# Substitutions in an antibody against a bacterial nucleotidyltransferase

The target is a bacterial nucleotidyltransferase, or possibly one domain of it. The binder is an antibody Fv with a heavy chain (HC) and a light chain (LC).

Target sequence: MKTDKSINQFGLRESDLAYIVKTLSRFDTIDKAIIFGSRAKGTYRNGSDVDIAIKGTIDLKTIAKLSYLLNQESFMPYKFDIVNYSKTQHGDLKEHIDRVGILIYDKNILQSA

Starting binder: VH: QVQLQESGPGLVKPSETLSLTCTVSGFSISKFARHWVRQAPGKGLEWLGVIFTGGVPDYNTPFTSRLTISVDTSKNQFSLKLSSVTAADTAVYYCARFGGKSSSHWGQGTLVTVSS VL: EIVLTQSPDFQSVTPKEKVTITCRASQSVDSALHWYQQKPDQSPKLLIKHASTLQSGIPSRFSGSGSGTDFTLTINSLEAEDAATYYCQQSYSFSSTFGQGTKLEIK

Co-folded model of the target and the binder:
Amino acid sequence: MKTDKSINQFGLRESDLAYIVKTLSRFDTIDKAIIFGSRAKGTYRNGSDVDIAIKGTIDLKTIAKLSYLLNQESFMPYKFDIVNYSKTQHGDLKEHIDRVGILIYDKNILQSA
Amino acid sequence: QVQLQESGPGLVKPSETLSLTCTVSGFSISKFARHWVRQAPGKGLEWLGVIFTGGVPDYNTPFTSRLTISVDTSKNQFSLKLSSVTAADTAVYYCARFGGKSSSHWGQGTLVTVSS
Amino acid sequence: EIVLTQSPDFQSVTPKEKVTITCRASQSVDSALHWYQQKPDQSPKLLIKHASTLQSGIPSRFSGSGSGTDFTLTINSLEAEDAATYYCQQSYSFSSTFGQGTKLEIK
């Protein structure tokens, strides 16, 4: 596993992005994950949330557990906001994710960072 | 200073419902996951379940039919109810916030005895 | 269900000696394995999180290693205050579990 402390396009350490992806992969029901919001647009500031949309067969327990693992159990300095893409009712949010979101995890694709 | 304190009856009759409350100070329970763990006398630790932010519970598999974890945000309390108890449910019950970004905090524990 | 089996169940150790406690998981938990210390009549205290991350305020004589299914807690140069029961815990599955415990006594 490559340990990389350099900052990526999202304003995250590469090692932290790798940890996020590994955490997502623990959930069989998560098919894809997408960073959106300011970190996807490159307009983030220190303290900006990490907004992640997940796709798959997602129930409330999955959202709650994933948020717990990233926000409370991990040592990462970021605040995560996790949304279920299929259940979002806001047309503007869904359009934003579709237009500017950047895929960071796909269960069916091997990705080596 | 973060403090968690368990409270409830120390004696419960078989087949009845064990009911405990955890009172929290020093942080808002709405912002952290809250756990229940028990320890039978002379035995190891057994995780019972959690209630996540947003009020979503998750229970250890053997307890899914008997256990309810709930929250009262206005009182900064969360609760455990375990139905249909037997002598095997005699234990010290702990409420806890597990560590991570924040420090780990456990209540002092309360013994609940299930006996006729 | 992921079962954690600790070894040994009990150990009596001379002060200043090195102690090794193991935890074996029934299936891989990656690095989501944590170590607790519990002294008599006290609540458990987190020592090590994610296999190897020492918690703030814990003496540097404690260390953890391992990943997957085999994990080790090491106490270098045992102190009298380290007499306690030690538990491993996994948080990989939705239902967390604890090992059965290792009781450590000082000769």
């Amino acid at each position: 596993m490559k340990t990389d402390k350099s900052i990526n396009q999202f304003g995250l350490r590469e090692s932290d992005l790798a940890y996020i992806v590994k955490t997502l992969s623990r959930f069989d029901t998560i098919d894809k994950a997408i960073i959106f919001g300011s970190r996807a647009k490159g307009t983030y500031r220190n303290g900006s949330d990490v907004d992640i949309a997940i796709k798959g067969t997602i129930d409330l327990k999955t959202i709650a557990k994933l948020s717990y693992l990233l926000n409370q159990e991990s040592f990462m300095p970021y605040k995560f906001d996790i949304v279920n893409y299929s259940k979002t009712q806001h047309g503007d949010l869904k359009e934003h994710i579709d237009r500017v979101g950047i895929l960071i995890y796909d269960k069916n694709i091997l990705q080596s960072a | 200073q973060v403090q968690l304190q368990e409270s409830g009856p120390g004696l419960v009759k078989p087949s009845e419902t064990l009911s405990l409350t955890c009172t929290v100070s020093g942080f808002s329970i709405s912002k952290f996951a809250r756990h229940w763990v028990r320890q039978a006398p002379g035995k190891g630790l057994e995780w019972l379940g959690v209630i996540f932010t947003g009020g979503v519970p998750d229970y250890n598999t053997p307890f899914t039919s008997r256990l309810t974890i709930s929250v009262d945000t206005s009182k900064n309390q969360f609760s455990l109810k375990l139905s249909s108890v037997t002598a095997a449910d005699t234990a010290v019950y702990y409420c806890a916030r597990f560590g991570g970004k924040s420090s780990s905090h456990w209540g002092q524990g309360t013994l609940v005895t299930v006996s006729s | 269900e992921i079962v954690l089996t600790q070894s040994p169940d009990f150990q009596s150790v001379t002060p200043k000696e090195k102690v090794t406690i193991t935890c074996r998981a029934s299936q891989s938990v990656d690095s989501a394995l944590h170590w607790y210390q519990q002294k008599p009549d006290q609540s458990p205290k987190l020592l090590i999180k994610h296999a190897s991350t020492l918690q703030s305020g814990i003496p540097s004589r404690f260390s953890g290693s391992g990943s997957g299914t085999d994990f080790t807690l090491t106490i270098n140069s045992l102190e009298a205050e380290d007499a306690a029961t030690y538990y491993c815990q996994q948080s990989y599955s939705f239902s967390s579990t604890f090992g059965q415990g290792t009781k450590l006594e000082i000769k």

The site includes the helical residues Tyr19, Lys22 and Arg26, a helical face from Leu60 to Glu73, and a loop from Ser74 to Pro77. Binder residues are labelled HC or LC, and unlabelled residues belong to the target. Numbering is sequential along each chain and follows no antibody scheme.

All structures and binding changes here are computed rather than measured. Each mutant is built on the current lead, initially the starting binder, and compared with it.

## HC V56W and HC K101L

What do these substitutions do to binding?

Result: Decline, predicted to be large. No reliable complex emerges. In the lead, HC Val56 lies against Leu60, Lys61 and Ala64, while HC Lys101 hydrogen-bonds to the backbone of Asn71, Met76 and Tyr78. A leucine side chain cannot make those bonds, and tryptophan may crowd the helix.

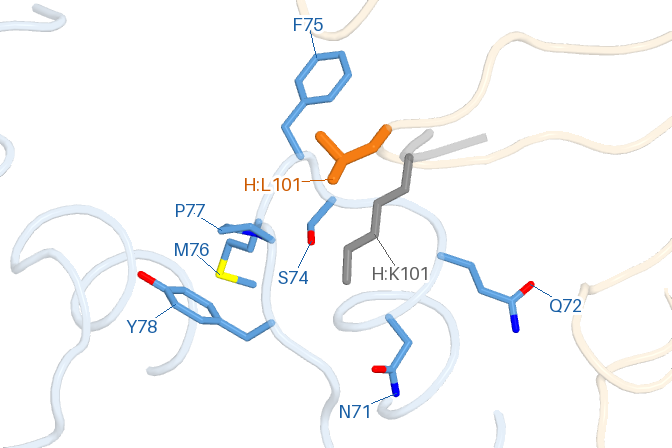
HC K101L near Asn71, Met76 and Tyr78, with the old side chain gray, the new one orange and target residues blue. These views use one predicted model apiece and draw its polar contacts as dashes; some don't hold up in repeat predictions, and the text doesn't count them.

## HC F52E and HC K101H

True or false: this pair strengthens binding.

Result: False; predicted binding is far weaker. The mutant cannot be placed with confidence. HC Phe52, in CDR-H2, normally covers Ala64, Lys65 and Tyr68. Glutamate probably suits that packing poorly, and histidine lacks lysine's reach.

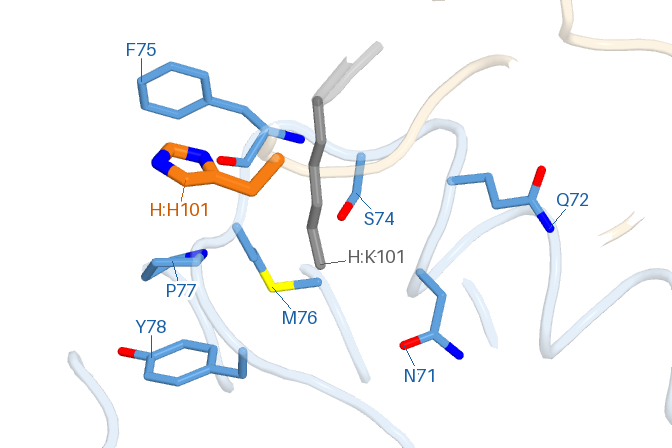
HC K101H beside the target stretch from Asn71 to Tyr78.

## HC V56W and HC G100R

What would you expect these substitutions to do to binding, if anything?

Result: Probably weaken it greatly. HC Gly100, in CDR-H3, only grazes Gln72 through Phe75. Both substitutions add bulk where space may be limited, but there is no dependable structure to confirm crowding.

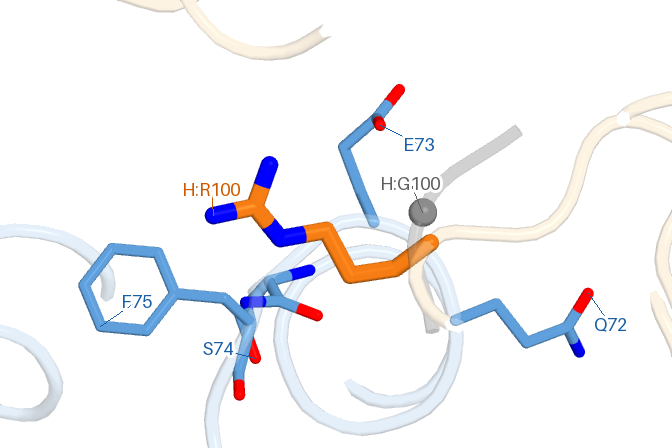
HC G100R with Gln72, Glu73, Ser74 and Phe75.

## HC F52W and LC D30Q

How does this mutant compare with the current lead?

Result: It probably underperforms by a wide margin. Its binding geometry is unresolved. Tryptophan may be too large for the helical patch under HC Phe52, while glutamine removes the negative charge of LC Asp30 beside Lys22.

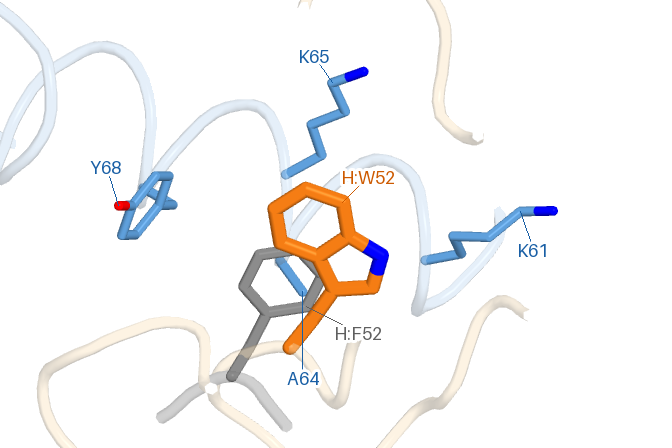
HC F52W with Lys61, Ala64, Lys65 and Tyr68.

## HC K101V and LC D30Q

Suppose both are introduced. What happens to binding?

Result: It probably weakens. HC Val101 rests against Phe75 but loses lysine's hydrogen bonds, and LC Gln30 only brushes Lys22 and Arg26. A new backbone hydrogen bond between HC Gly100 and Gln72 apparently fails to compensate.

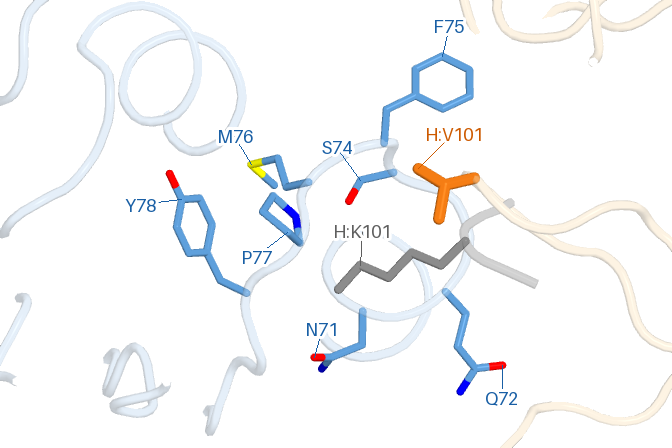
HC K101V near Asn71, Phe75 and Met76.

## HC F32S and HC D58R

Would you regret ordering this mutant?

Result: Probably; predicted binding is much worse. No convincing complex forms in the model. HC Asp58 makes a salt bridge with Lys61 in the lead, so arginine likely turns attraction into repulsion. HC Phe32 hardly reaches Gln72, though losing its ring could also matter.

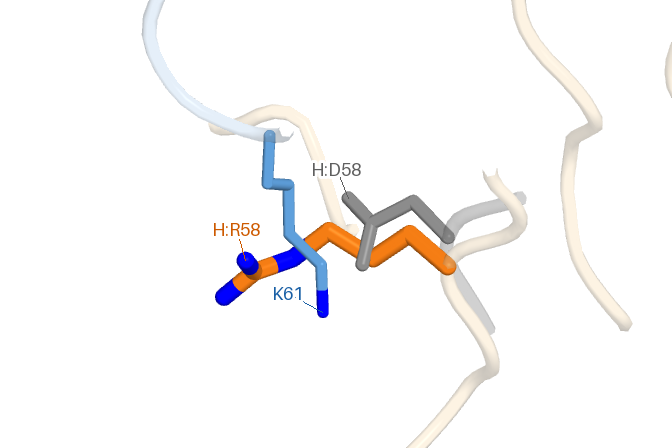
HC D58R beside Lys61, with the mutant laid onto the earlier design's pose.

## HC G99A and LC A32H

Which verdict describes the effect on binding?

Result: Improvement, as predicted. LC Ala32 has no stable contact, whereas LC His32 packs against and hydrogen-bonds to Tyr19 and Glu73. HC Ala99 loses glycine's faint contacts, and nearby HC Lys101 gains a backbone bond to Ser74. HC Val56 leaves Leu60, and LC Thr53 loosens from Phe75.

Histidine's longer, polar side chain is a plausible cause, although neither substitution is tested alone. Both carry forward into the new lead.

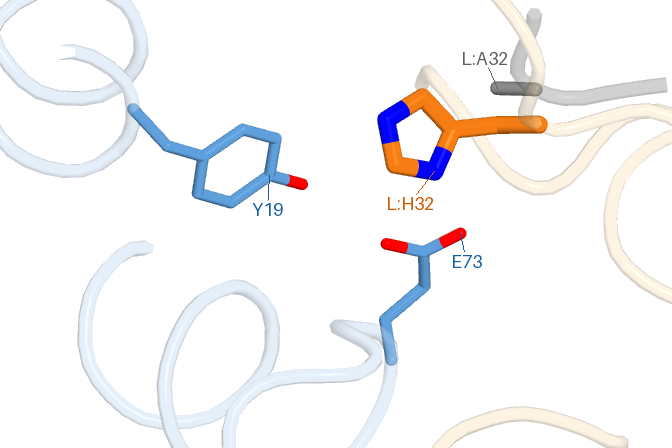
LC A32H with Tyr19 and Glu73, with the old binder laid onto the new pose.

## HC K101H and LC D30N

True or false: these substitutions tighten binding.

Result: False; modelled binding drops sharply. HC His101 keeps hydrogen bonds to Gln72 and Met76 but loses those to Asn71, Ser74 and Tyr78. Neutral LC Asn30 gives up the lead's salt bridge with Lys22. Either loss may contribute.

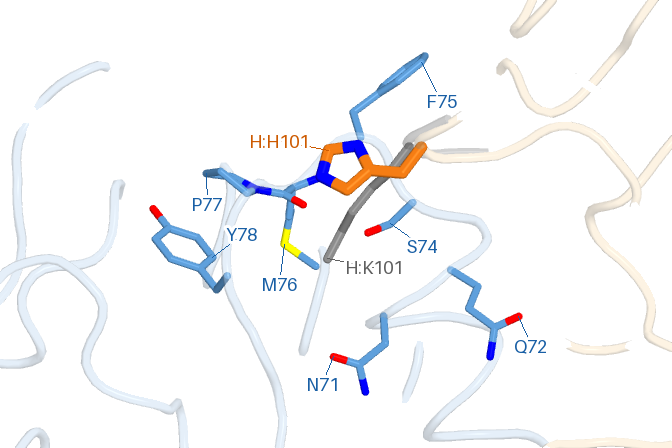
HC K101H near Asn71, Gln72, Met76 and Tyr78.

## HC F52V and LC S91Y

What effect on binding, if any, do you expect?

Result: Probably a severe weakening. The mutant has no trustworthy placement. Valine may be too small to replace the HC Phe52 ring, and tyrosine may not fit where LC Ser91 hydrogen-bonds to Glu73.

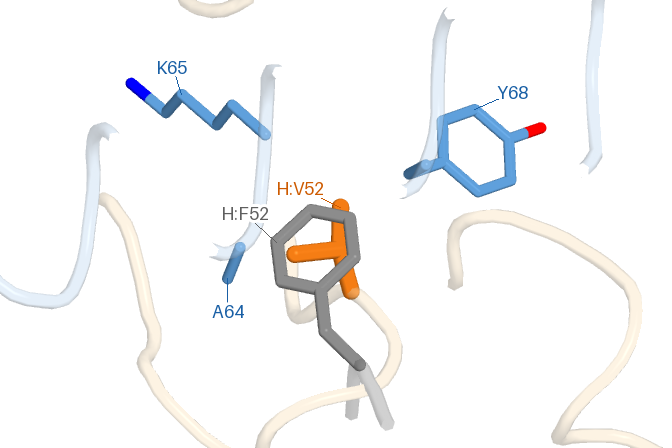
HC F52V with Ala64, Lys65 and Tyr68.

## HC D58W and LC H34N

How does this pair fare against the current lead?

Result: It probably falls far short. HC Asp58 forms salt bridges with Lys61 and Lys65 in this lead, and tryptophan offers them only packing. LC Asn34 loses a marginal contact with Glu73, and HC Phe32 slips off Gln72. Added contacts from LC Lys49 to Phe75 and LC His50 to Glu73 seem insufficient to offset these losses.

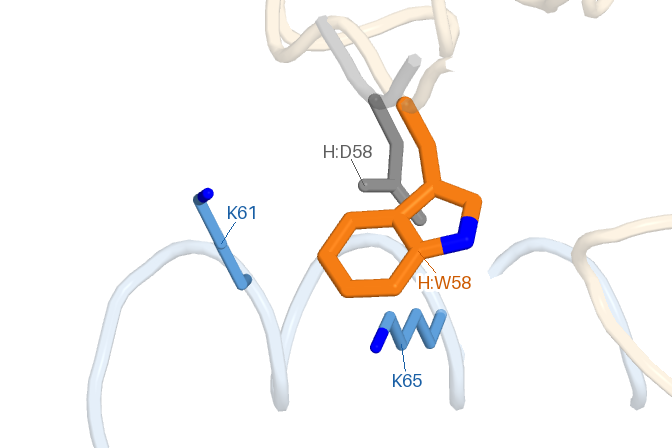
HC D58W with Lys61 and Lys65.

## HC F32Y and LC F94A

Suppose the binder receives this pair. How does binding respond?

Result: It likely improves. HC Tyr32 sits against Gln72 as phenylalanine does. LC Phe94 contacts Phe27, Lys65 and Leu69, while the smaller LC Ala94 meets Lys65 and Tyr68. HC Asp58 replaces HC Val56 in packing against Lys61, and LC His32 loses its hydrogen bond to Tyr19.

Less bulk may let CDR-L3 settle better against the helix, though the tyrosine could also help. This mutant becomes the current lead.

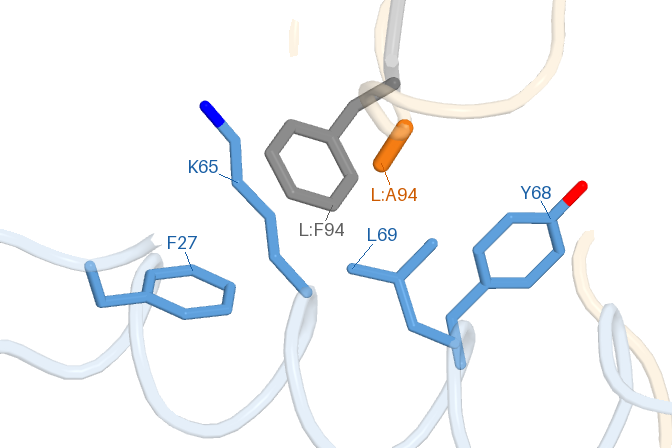
LC F94A with Phe27, Lys65, Tyr68 and Leu69.

## HC T53P and LC A94F

Is this an order you would regret, as far as binding goes?

Result: Probably; computed binding worsens. LC Phe94 recovers its earlier contacts, and the LC His32 bond to Tyr19 returns, but HC Asp58 packs less closely with Lys61. This fits a preference for alanine, although HC Pro53, which makes no lasting target contact, might distort CDR-H2.

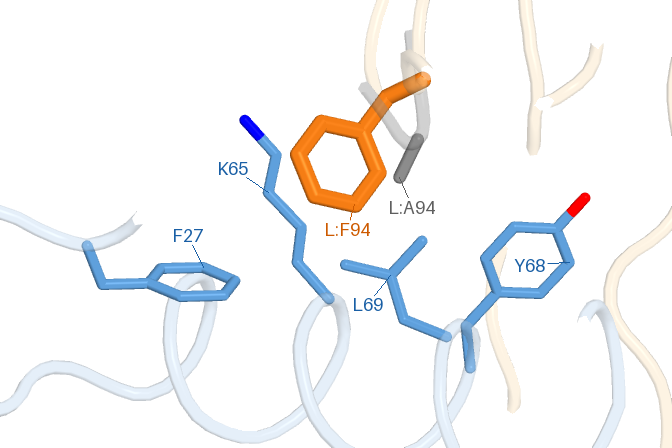
LC A94F with Phe27, Lys65, Tyr68 and Leu69.

## HC D58I and LC T53A

What is the consequence for binding?

Result: Decline, according to the prediction. HC Ile58 touches Lys61 and Lys65 but cannot pair with their charges, a likely cost. LC Ala53 loses a glancing contact with Phe75, and LC Ala94 leaves Tyr68. Gains elsewhere, including a bond from the HC Lys31 backbone to Gln72, do not appear to make up the difference.

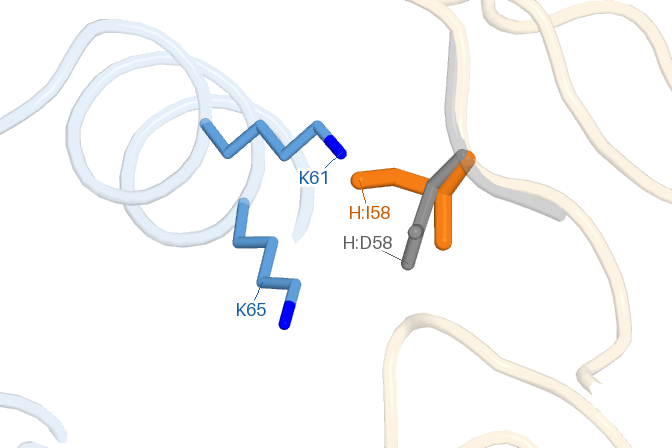
HC D58I with Lys61 and Lys65.

## HC F98L and LC S91G

True or false: this mutant binds more strongly.

Result: False; predicted binding is essentially unchanged. LC Gly91 loses serine's hydrogen bond to Glu73, but LC His34 gains one there and LC His32 bonds to Tyr19, perhaps compensating. HC Leu98 sheds only faint contacts with Tyr68 and Gln72. Neither substitution is kept.

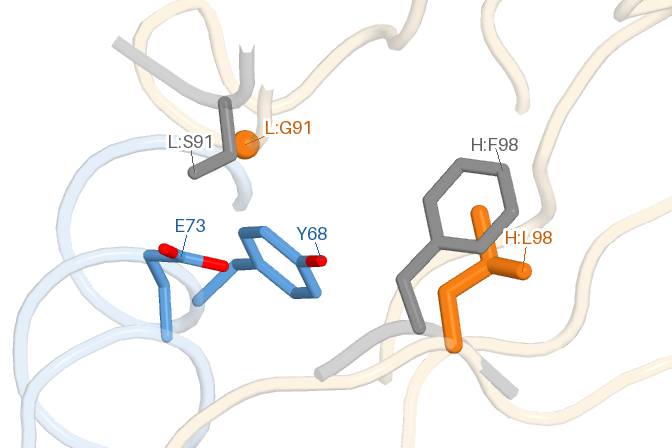
LC S91G and HC F98L with Tyr68 and Glu73.

## LC S91G and LC A94F

What do you expect this combination to do to binding strength?

Result: Probably weaken it. LC Gly91 again lacks the Glu73 bond, this time without a replacement from LC His34. LC Phe94 adds contacts with Phe27 and Leu69, while HC Asp58 loses packing against Lys61 and LC His32 against Tyr19. Since glycine is tolerated in the previous mutant, phenylalanine is the likelier cause.

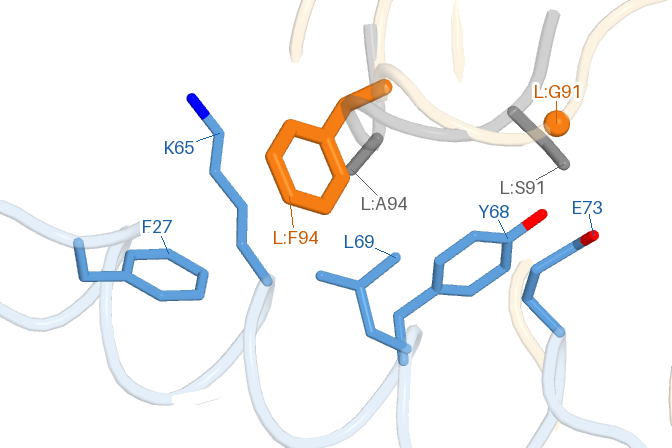
LC A94F and LC S91G with Phe27, Lys65, Tyr68, Leu69 and Glu73.

## HC A33K and LC D30Y

How does this mutant measure up to the current lead?

Result: It probably performs far worse. Its position on the target is uncertain. HC Ala33 tucks against Tyr68 and bonds through its backbone to Gln72, perhaps leaving no room for lysine. LC Tyr30 cannot preserve the salt bridge with Lys22.

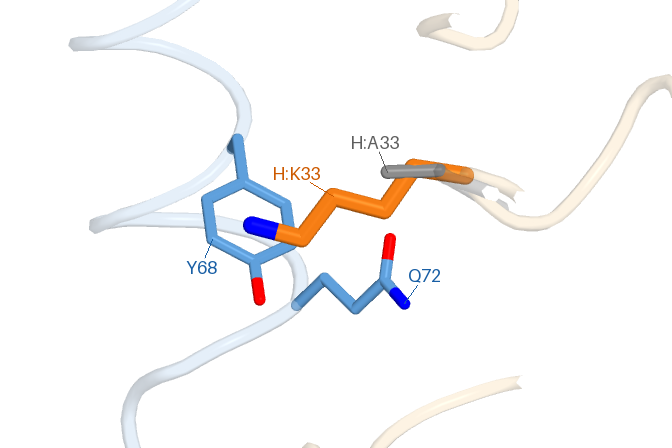
HC A33K near Tyr68 and Gln72, with the mutant laid onto the earlier design's pose.

## HC F52N and LC H50D

Suppose these substitutions are made. What becomes of binding?

Result: It probably weakens greatly. No credible arrangement is found. Asparagine removes the aromatic surface of HC Phe52. LC His50 hydrogen-bonds to Glu73 and leans on Phe75, so an aspartate there may be repelled by the glutamate.

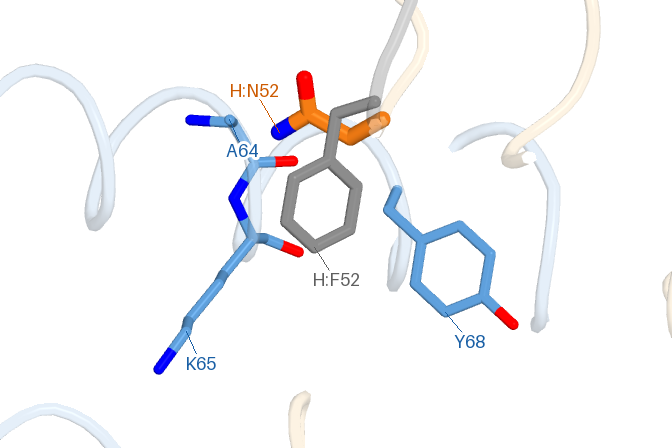
HC F52N near Ala64, Lys65 and Tyr68, with the mutant laid onto the earlier design's pose.

## The final design

The best design carries HC F32Y, HC G99A, LC A32H and LC F94A. It is predicted to bind far better than the starting binder, with a confidently modelled interface.

Final sequence: VH: QVQLQESGPGLVKPSETLSLTCTVSGFSISKYARHWVRQAPGKGLEWLGVIFTGGVPDYNTPFTSRLTISVDTSKNQFSLKLSSVTAADTAVYYCARFAGKSSSHWGQGTLVTVSS VL: EIVLTQSPDFQSVTPKEKVTITCRASQSVDSHLHWYQQKPDQSPKLLIKHASTLQSGIPSRFSGSGSGTDFTLTINSLEAEDAATYYCQQSYSASSTFGQGTKLEIK

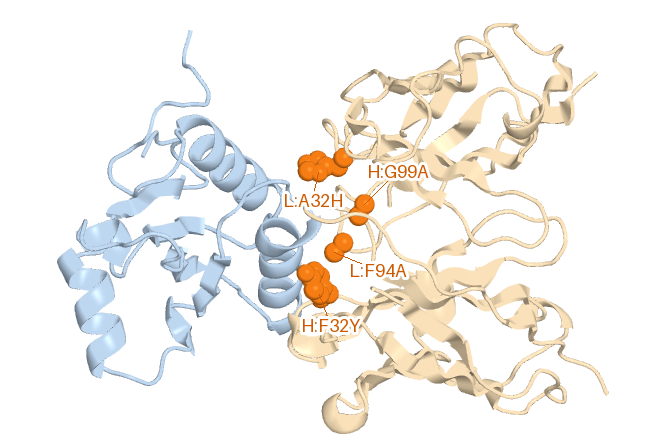
The final complex, with the target pale blue, the binder pale orange and side chains that differ from the start as orange spheres.

## What this target wants

Because the substitutions come in pairs, preferences at single positions are inferences. Along the helix, the predictions favor phenylalanine at HC 52 over Ala64, Lys65 and Tyr68, with small side chains at HC 33 and LC 94. They favor aspartate at HC 58, facing Lys61 and Lys65, and at LC 30, facing Lys22.

Around Glu73, they favor hydrogen-bond donors such as LC His32 and LC His50, while LC Ser91 seems replaceable if another donor steps in. Lysine remains the preferred residue at HC 101, although its final contacts, backbone bonds to Gln72 and Ser74, do not explain why.

The predictions argue against removing either aspartate, replacing HC Phe52 or HC Lys101, placing an acid beside Glu73, or adding bulk at HC 33, 56 and 100 or LC 91 and 94.